Substitutions in an antibody Fv against an Actinomycetes response regulator

The target is a response regulator transcription factor from Actinomycetes, possibly a single domain of it.

Target sequence: PGRTTLAPAVADRLMQRLRSPHSSLTQRETEVLSLVAEGLSNQGIGRRLHLTEGTVKSHLARIFAKLGVESRTAAVATATDLGLIRR

Starting Fv, with heavy chain (HC) and light chain (LC) each numbered sequentially: VH: QVQLVQSGAEVKKPGSSVKVSCKASGGTFSDSLTSWVRQAPGQGLEWMGRIILHFGMANYAQKFQGRVTITADKSTSTAYMELSSLRSEDTAVYYCARLTGFEDIFDNDPPTLVWGQGTAVTVSS VL: DIQMTQSPSSLSASVGDRVTITCRASQSIYKDLSWYQQKPGKAPKLLIYAAKNLQSGVPSRFSGSGSGTDFTLTITSLQPEDFATYYCQQGFFAPSTFGQGTKVEIK

Predicted structure:
Amino acid sequence: PGRTTLAPAVADRLMQRLRSPHSSLTQRETEVLSLVAEGLSNQGIGRRLHLTEGTVKSHLARIFAKLGVESRTAAVATATDLGLIRR
Amino acid sequence: QVQLVQSGAEVKKPGSSVKVSCKASGGTFSDSLTSWVRQAPGQGLEWMGRIILHFGMANYAQKFQGRVTITADKSTSTAYMELSSLRSEDTAVYYCARLTGFEDIFDNDPPTLVWGQGTAVTVSS
Amino acid sequence: DIQMTQSPSSLSASVGDRVTITCRASQSIYKDLSWYQQKPGKAPKLLIYAAKNLQSGVPSRFSGSGSGTDFTLTITSLQPEDFATYYCQQGFFAPSTFGQGTKVEIK
Repeated sequence: PGRTTLAPAVADRLMQRLRSPHSSLTQRETEVLSLVAEGLSNQGIGRRLHLTEGTVKSHLARIFAKLGVESRTAAVATATDLGLIRR
Repeated sequence: QVQLVQSGAEVKKPGSSVKVSCKASGGTFSDSLTSWVRQAPGQGLEWMGRIILHFGMANYAQKFQGRVTITADKSTSTAYMELSSLRSEDTAVYYCARLTGFEDIFDNDPPTLVWGQGTAVTVSS
Repeated sequence: DIQMTQSPSSLSASVGDRVTITCRASQSIYKDLSWYQQKPGKAPKLLIYAAKNLQSGVPSRFSGSGSGTDFTLTITSLQPEDFATYYCQQGFFAPSTFGQGTKVEIK
């Protein structure tokens, strides 16, 4: 329940776009998103990864753009459905 | 409290461009999303795109990709939407809205949403 | 794009009635749904965010429910000032699409 929410065609198209080096999540972006999935605030993520809140927000903005999402919930759900992060 | 004031109504010819401004006063604006939504006469709301004001990062609905440009000037707390190659079906009221969502990148709680007053754009020959 | 389908397109009701408006998303949007009220000549006003949370200053007769794909806005005792058009909007994927609207007319 709640593991897969994307239509298969949407998931396939998104994965195709994410294969590009310019559009794939970086290692740092993946780390940031994994911590969002754990429920950490931007400040908590910054403390964990030794980043400023501003840098965390910048990573999130790039993650949102790459995944085409408009919320933290959507980012986690989409990335999980695509196998980019684990729950 | 934040207020959004948009530029005035415009009458345009097909093929031209329009640039609508949306100036925010009060509050902190660099930590928000500014969205652009239009409404044709007698019709519903249509999302065009948004910009993350702090980063200048815009995203557009595919329908408008290539014709719309959304920008921001952080020093004046003003967002802009420019729509080019205007057609009669672009006649609408254009709204800006500042959205801080429950689960947006700024981690704001509670959310705030403020709309500008709207800018009527008429495209006619 | 995520399609948002509202039902009904319009309705007429009397003061005091219970009114229910539904919104269905073409795929799961979890709880990323907002409800807006718009009166003629004015910008929309946020009523409900994250499917069921009442925005500050909105009367308690408004409520929202649902998650996933099916969402409901309920007005428990319709008042004369509730004559308006109501829209849902998903906040999951860009473009953040709106439903087509539901016009509520007071008899």

All structures and binding effects here are model predictions, and experiments might show something different.

With LC Tyr30 to Arg, the binder is predicted to bind the target much less tightly. In the parent, the tyrosine packs against target residues Thr5, Thr73 and Ala77. (Residues without an HC or LC label belong to the target.) Arginine keeps a hydrogen bond to the Gly2 backbone and adds one to Thr4, but gives up the packing, which the new bond apparently cannot replace. The starting design remains the parent.

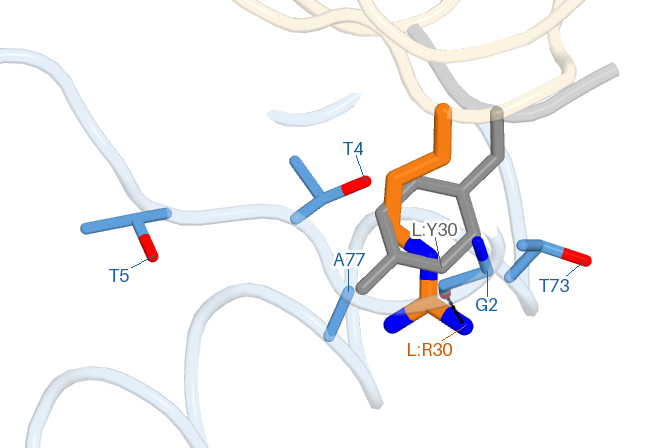
LC Tyr30 to Arg near Gly2, Thr4, Thr5, Thr73 and Ala77, with the old side chain gray, the new one orange and target residues blue. The close-ups each come from a single predicted structure, whose polar contacts are dashed; a bond that most other predictions lack is treated as absent in the text.

The variant combining HC Phe106 to Ser, LC Tyr30 to Thr and LC Ala94 to Leu loses much of its predicted affinity. It removes two rings, one resting on Lys57 and one on Thr5, Thr73 and Ala77, and enlarges a residue beside Gly68 and Glu70. The complex cannot be modelled reliably, so the new contacts are unknown.

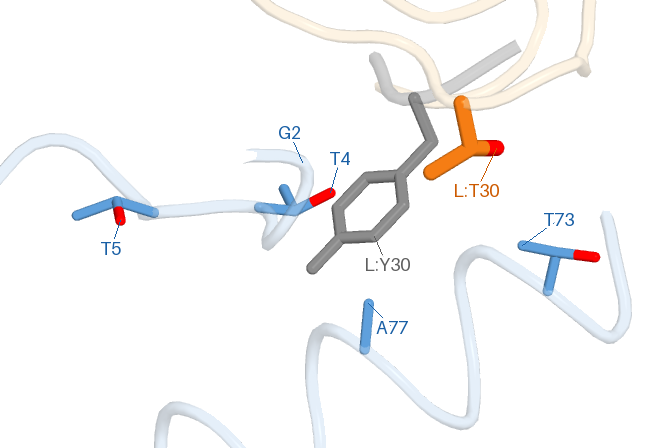
LC Tyr30 to Thr, with Gly2, Thr4, Thr5, Thr73 and Ala77.

The computed binding call for HC Glu103 to Leu is a gain. The glutamate hydrogen bonds to Arg72 and Thr73. Leucine lies elsewhere, packing on Lys57, Leu60, Ala61 and Phe64 and bonding to Asn42 through its backbone, largely taking over from HC Ile105. HC Phe102 also reaches Phe64. The third HC binding loop, CDR-H3, thus rearranges, and better coverage of this mostly nonpolar patch may explain the gain. This variant becomes the parent.

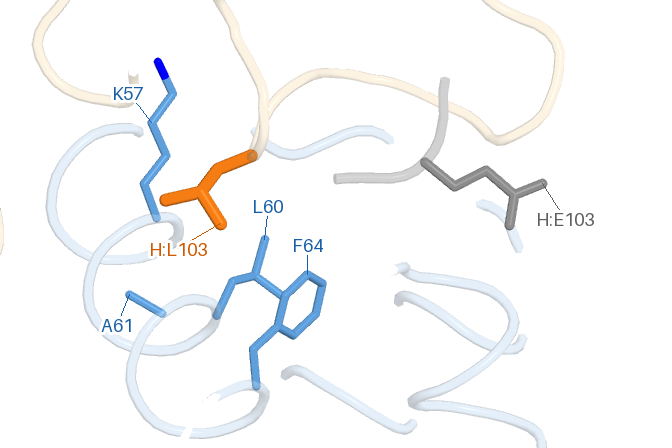
HC Glu103 to Leu near Lys57, Leu60, Ala61 and Phe64, with the old binder laid onto the new pose.

The variant with HC Leu53 to Pro, HC Phe55 to Leu and HC Ile105 to Asp is expected to bind better. Neither HC Pro53 nor HC Asp105 makes a lasting contact, while HC Leu55 lies on Arg62 instead of Lys57, Ser58 and Ala61. Nearby, HC His54 gains a hydrogen bond to Ser58, HC Phe102 packs on Arg72, and HC Asp104 bonds to the Arg72 backbone. The benefit may therefore come indirectly, through loop shape, although no single substitution can be credited. All three are carried forward.

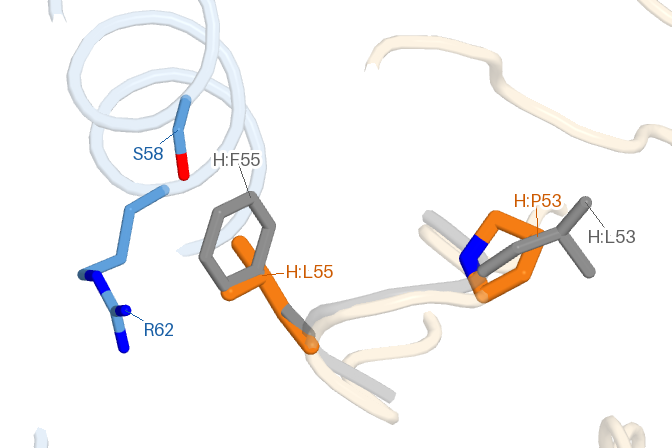
HC Phe55 to Leu and HC Leu53 to Pro near Ser58 and Arg62, with the old binder laid onto the new pose.

Together, LC Phe93 to Ile and LC Ala94 to Pro render the binder far less potent at binding in the model. The phenylalanine in CDR-L3 packs on Leu6, Val69 and Ala74, whereas isoleucine only grazes Gly68 and Val69. Proline still touches Gly68, but it has no amide hydrogen, and the backbone bond to that residue disappears. Either change could account for the loss, and the parent is retained.

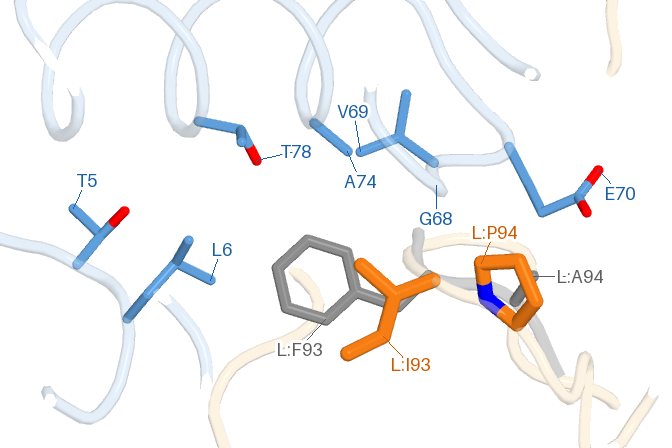
LC Phe93 to Ile and LC Ala94 to Pro, with Leu6, Gly68, Val69, Glu70 and Ala74.

The predicted outcome of LC Asp32 to Phe is a loss of binding. The aspartate hydrogen bonds to Ser71, while the ring can only pack against Ser71 and Thr73. HC Asp107 gains bonds to Asn42 and Lys57, but HC Phe102 and HC Asp104 lose contacts with Arg72. A polar partner seems to suit Ser71 better, and LC Asp32 stays.

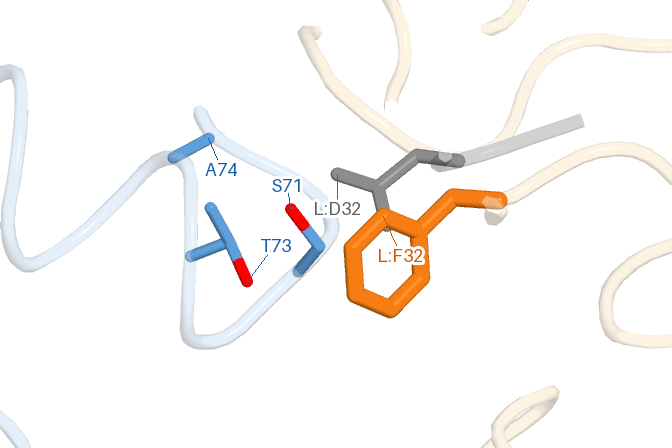
LC Asp32 to Phe beside Ser71, Thr73 and Ala74.

With HC Phe102 to Val, HC Asp107 to Thr and LC Gly91 to Arg, the modelled binder holds the target much less tightly. In this parent, HC Phe102 spans Lys57, Leu60, Phe64 and Arg72, and valine is too short to do more than brush Phe64 and Glu70. Threonine gives up a salt bridge to Arg72. LC Arg91 forms one with Glu70, but the pose shifts, and the new charge pair evidently does not offset the rest.

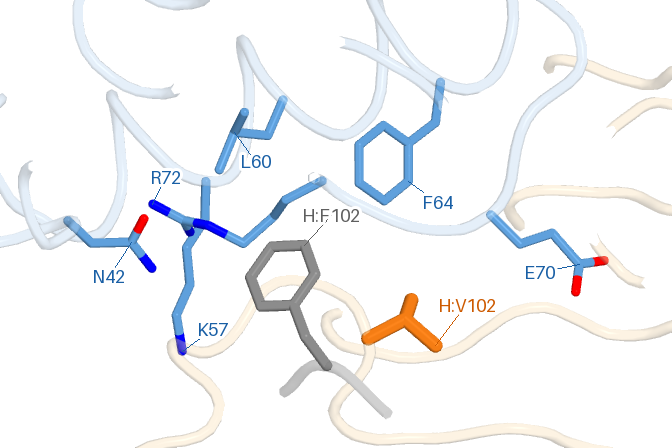
HC Phe102 to Val, with Lys57, Leu60, Phe64, Glu70 and Arg72.

The variant pairing HC Leu33 to Phe with LC Ala94 to Val gains predicted affinity. The leucine in CDR-H1 hardly reaches Ala61, whereas phenylalanine packs on both Ala61 and Phe64. Valine preserves the backbone bond to Gly68 and the contact with Glu70, and adds packing on Gly68. Both plausibly fill spare room while keeping existing bonds, though their shares cannot be separated. This variant becomes the parent.

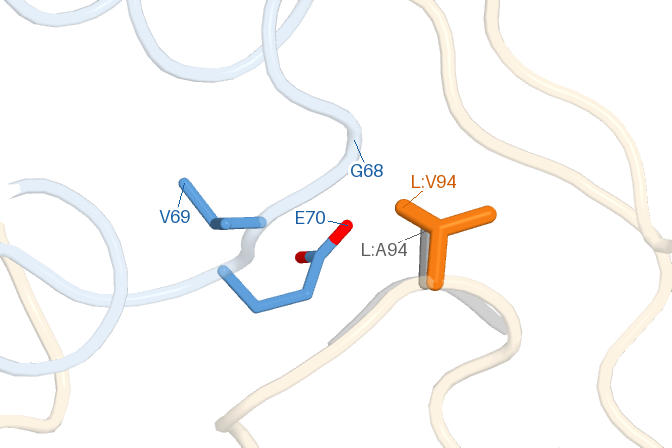
LC Ala94 to Val against Gly68, Val69 and Glu70.

For HC Asp104 to Gly, LC Tyr30 to Gly and LC Gly91 to Arg together, the computed call is a loss. HC Asp104 packs on Ser71 and Arg72 and holds the latter by both a salt bridge and a hydrogen bond to its backbone. Glycine does none of this, and LC Gly30 abandons the contact with Thr73. As before, LC Arg91 pairs with Glu70 in a shifted pose, and the parent stands.

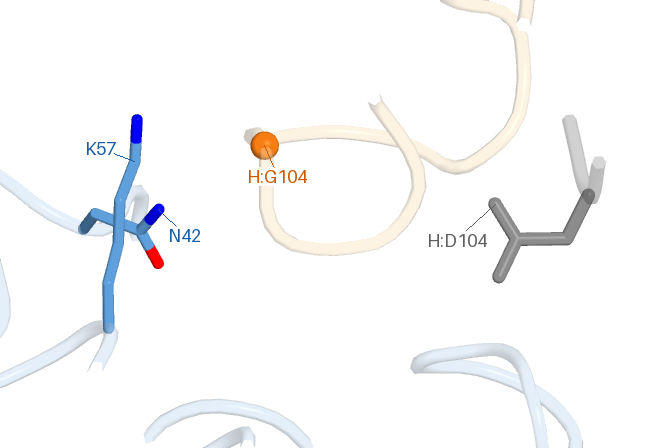
HC Asp104 to Gly near Asn42 and Lys57, with the old binder laid onto the new pose.

The LC Ser96 to His variant is expected to bind far worse. Serine only skims Glu70, while histidine packs on Val69 and Glu70. Across the interface, however, HC His54, HC Met57 and HC Asn59 lose contacts with Ser58, Arg62 and Ala65, respectively. The larger side chain may push CDR-H2 out of place, so added contact at one site can cost more at another. The serine is kept.

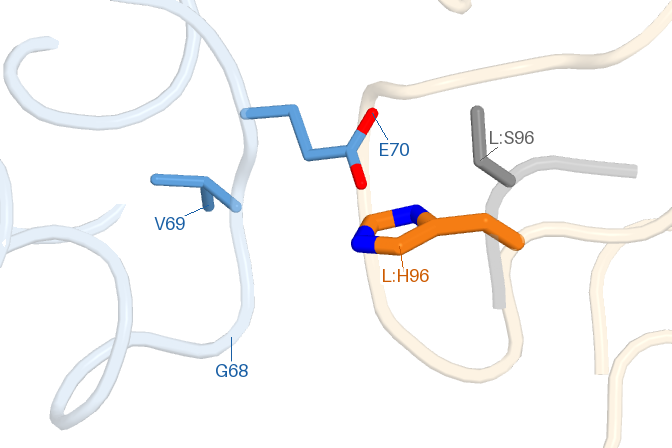
LC Ser96 to His beside Gly68, Val69 and Glu70.

In combination, HC Leu55 to Phe, HC Asp104 to Glu and LC Val94 to Pro render the binder much less potent in the prediction. HC Phe55 keeps Arg62 but not Ala61. The glutamate leaves Arg72 for Asn42 and Lys57, which brings it near the like charge of Glu53. Proline again forfeits the backbone bond to Gly68. The pose shifts and HC Phe33 leaves Ala61 and Phe64, so the harm probably has several sources.

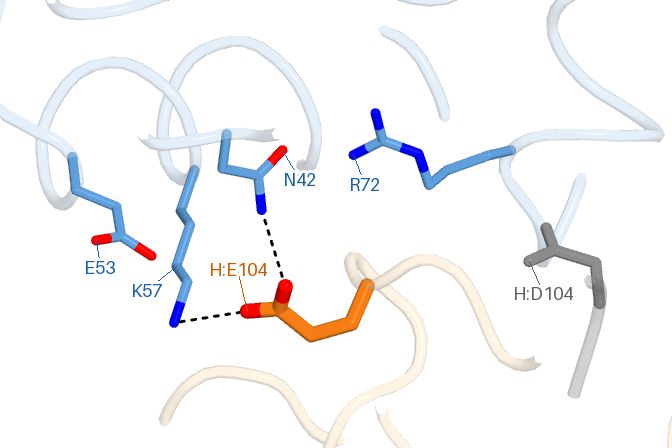
HC Asp104 to Glu among Asn42, Glu53, Lys57 and Arg72, with the old binder laid onto the new pose.

The modelled outcome of HC Arg50 to Glu, HC Phe106 to Tyr and LC Phe93 to Tyr is a large loss of binding. HC Arg50 forms a salt bridge with Glu70 and bonds to the Val69 backbone, so reversing its charge would set two acids together. The tyrosines add hydroxyls to rings that pack on Val36, Arg72 and Thr73, and on Leu6, Val69 and Ala74. Repulsion is a likely cause, but no dependable pose emerges to support it.

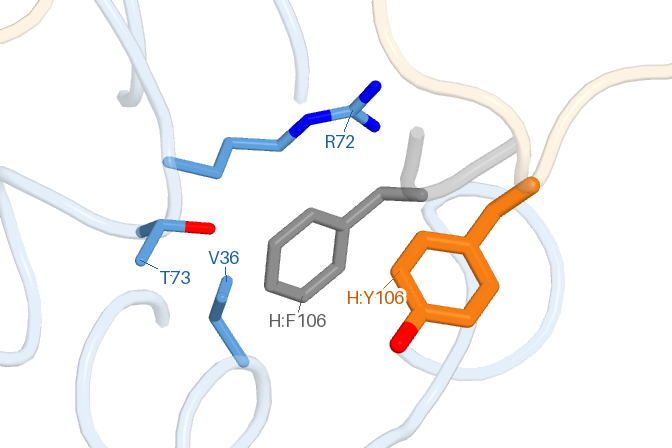
HC Phe106 to Tyr near Val36, Arg72 and Thr73, with the variant laid onto the parent's pose.

With HC Ser30 to Leu, LC Asp32 to Glu and LC Phe93 to Trp, the binder is predicted to bind less tightly. HC position 30 stays clear of the target. The glutamate bonds to Thr73 as well as Ser71, and tryptophan keeps Leu6 and Val69 while trading Ala74 for a hydrogen bond to Thr78. Yet HC Asp104 loses its packing on Ser71, and HC Phe106 and LC Phe92 lose theirs on Thr73. The larger residues may crowd their neighbours, and none is adopted.

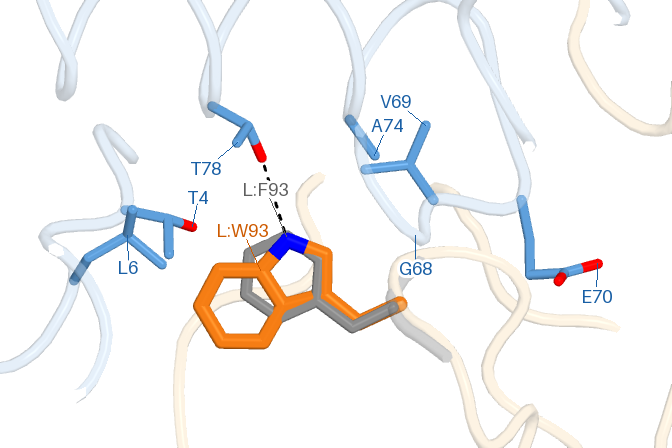
LC Phe93 to Trp among Leu6, Val69, Ala74 and Thr78.

The variant with HC Leu55 to Gln, HC Phe106 to Gln and LC Val94 to Trp loses a great deal of computed affinity. The glutamines retain only Arg62 and Arg72, respectively, releasing Ala61, Val36 and Thr73. Tryptophan keeps the Gly68 bond and reaches Leu14 and Arg17, but no longer packs on Glu70. Lost nonpolar packing and excess bulk are both plausible causes.

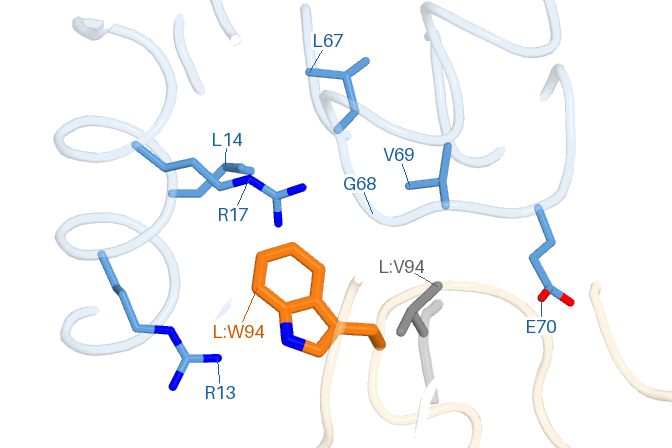
LC Val94 to Trp, with Leu14, Arg17, Gly68 and Glu70.

The predicted call for HC Asn59 to Ile, HC Asp107 to Arg and LC Gln27 to Tyr is a loss. Isoleucine still packs on Ala65 but cannot hydrogen bond to its backbone as asparagine does, and HC Met57 slips off Ala65 and Lys66. HC Arg107 replaces the salt bridge to Arg72 with a like charge. LC Tyr27 merely brushes Thr5, Leu6 and Ala7, probably too little to compensate.

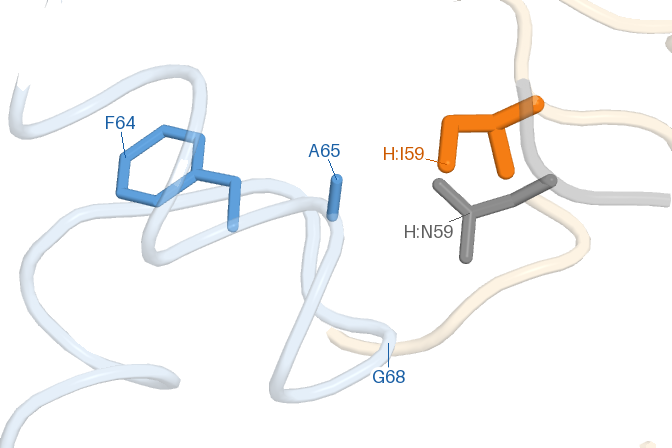
HC Asn59 to Ile beside Phe64, Ala65 and Gly68.

The variant with LC Phe93 to Leu and LC Ser96 to His is expected to bind much worse. Leucine holds Leu6 but not Val69 or Ala74. Histidine again presses on Val69 and Glu70, while CDR-H2 contacts and the backbone bond from LC Phe92 to Glu70 are lost. Because the histidine alone gives a large loss, this variant says little about the cost of leucine.

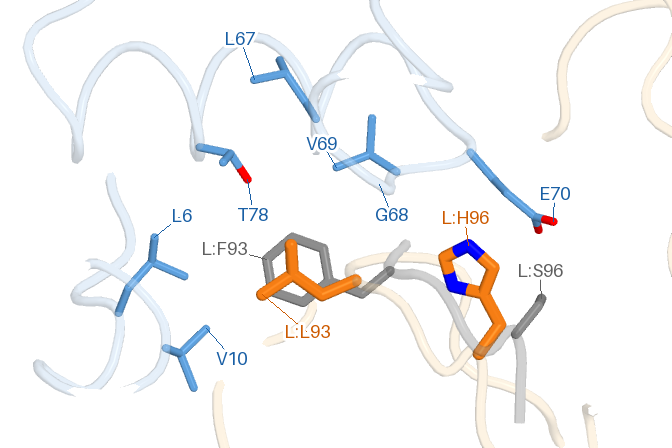
LC Phe93 to Leu and LC Ser96 to His, with Leu6, Gly68, Val69 and Glu70.

Together, HC Asp104 to Glu, HC Phe106 to Pro and LC Asp32 to Phe render the modelled binder far less potent. The glutamate hydrogen bonds to Arg72 and Thr73 but forms no salt bridge, and HC Asp107 loses its bridge to Arg72 too. Proline touches Ser41 and Arg72, leaving Val36 and Thr73. LC Phe32, already unfavorable alone in an earlier parent, again removes the Ser71 bond. A weakened hold on Ser71 and Arg72 probably contributes.

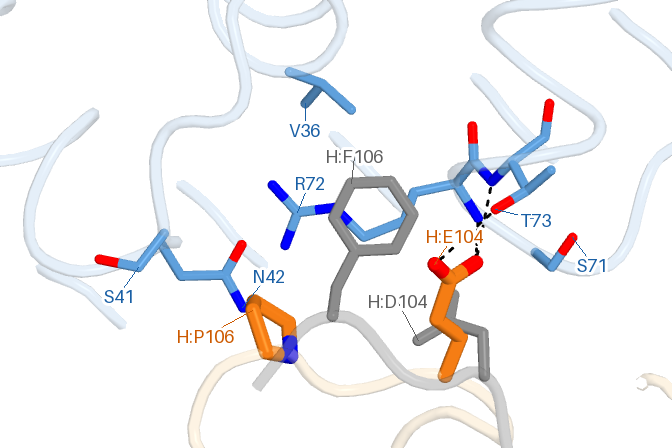
HC Asp104 to Glu and HC Phe106 to Pro, with Val36, Ser41, Ser71, Arg72 and Thr73.

The computed outcome of HC Asp104 to Gly alone is a loss of binding. Glycine makes only glancing contact with Asn42 and Arg72, without the aspartate's salt bridge or hydrogen bond. HC Phe33, HC His54 and HC Phe102 also lose contacts with Ala61, Ser58 and Leu60, respectively. The aspartate thus seems both to anchor Arg72 and to steady the surrounding loops, and it is retained.

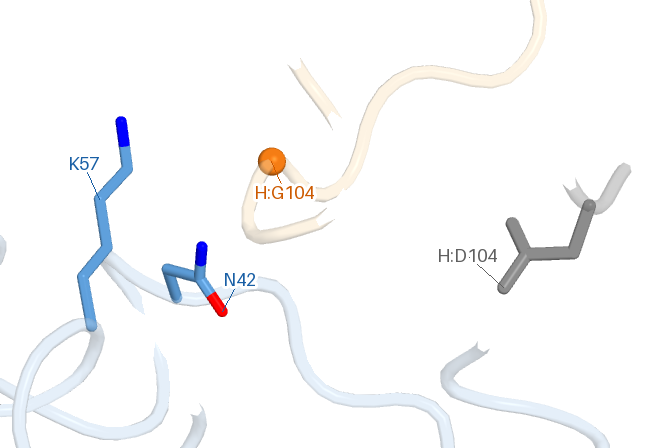
HC Asp104 to Gly near Asn42 and Lys57, with the old binder laid onto the new pose.

The best design overall is the current parent, which carries HC Phe33, Pro53, Leu55, Leu103 and Asp105, together with LC Val94. It is predicted to bind far better than the starting design, and its interface is modelled with confidence.

Final sequence: VH: QVQLVQSGAEVKKPGSSVKVSCKASGGTFSDSFTSWVRQAPGQGLEWMGRIIPHLGMANYAQKFQGRVTITADKSTSTAYMELSSLRSEDTAVYYCARLTGFLDDFDNDPPTLVWGQGTAVTVSS VL: DIQMTQSPSSLSASVGDRVTITCRASQSIYKDLSWYQQKPGKAPKLLIYAAKNLQSGVPSRFSGSGSGTDFTLTITSLQPEDFATYYCQQGFFVPSTFGQGTKVEIK

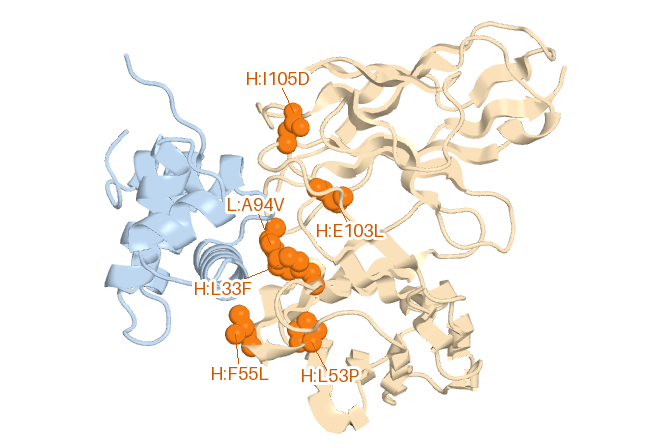
The final complex, with the target pale blue, the binder pale orange and the side chains that differ from the start as orange spheres.

For this target, the predictions favor aromatic cover on the nonpolar surfaces. HC Phe33 and HC Phe102 share the patch formed by Leu60, Ala61 and Phe64, HC Phe106 reaches Val36, and LC Phe93 lies on Leu6, Val69 and Ala74, with LC Tyr30 and LC Phe92 against Thr73. HC Leu103 helps when introduced, although HC Phe102 occupies much of its patch in the final model.

The polar sites appear to want matched partners: aspartates at HC 104 and 107 for Arg72 and at HC 109 for Lys57, arginine at HC 50 for Glu70, and hydrogen bonds from LC Asp32 to Ser71, HC His54 to Ser58 and HC Asn59 to the Ala65 backbone. LC Phe92 and LC Val94 pair backbone to backbone with Glu70 and Gly68.

Single substitutions argue most directly against arginine at LC 30, phenylalanine at LC 32, histidine at LC 96 and glycine at HC 104. Combined variants suggest, less firmly, avoiding proline at LC 94, charge reversals at HC 50 and 107, and smaller replacements for the packing rings.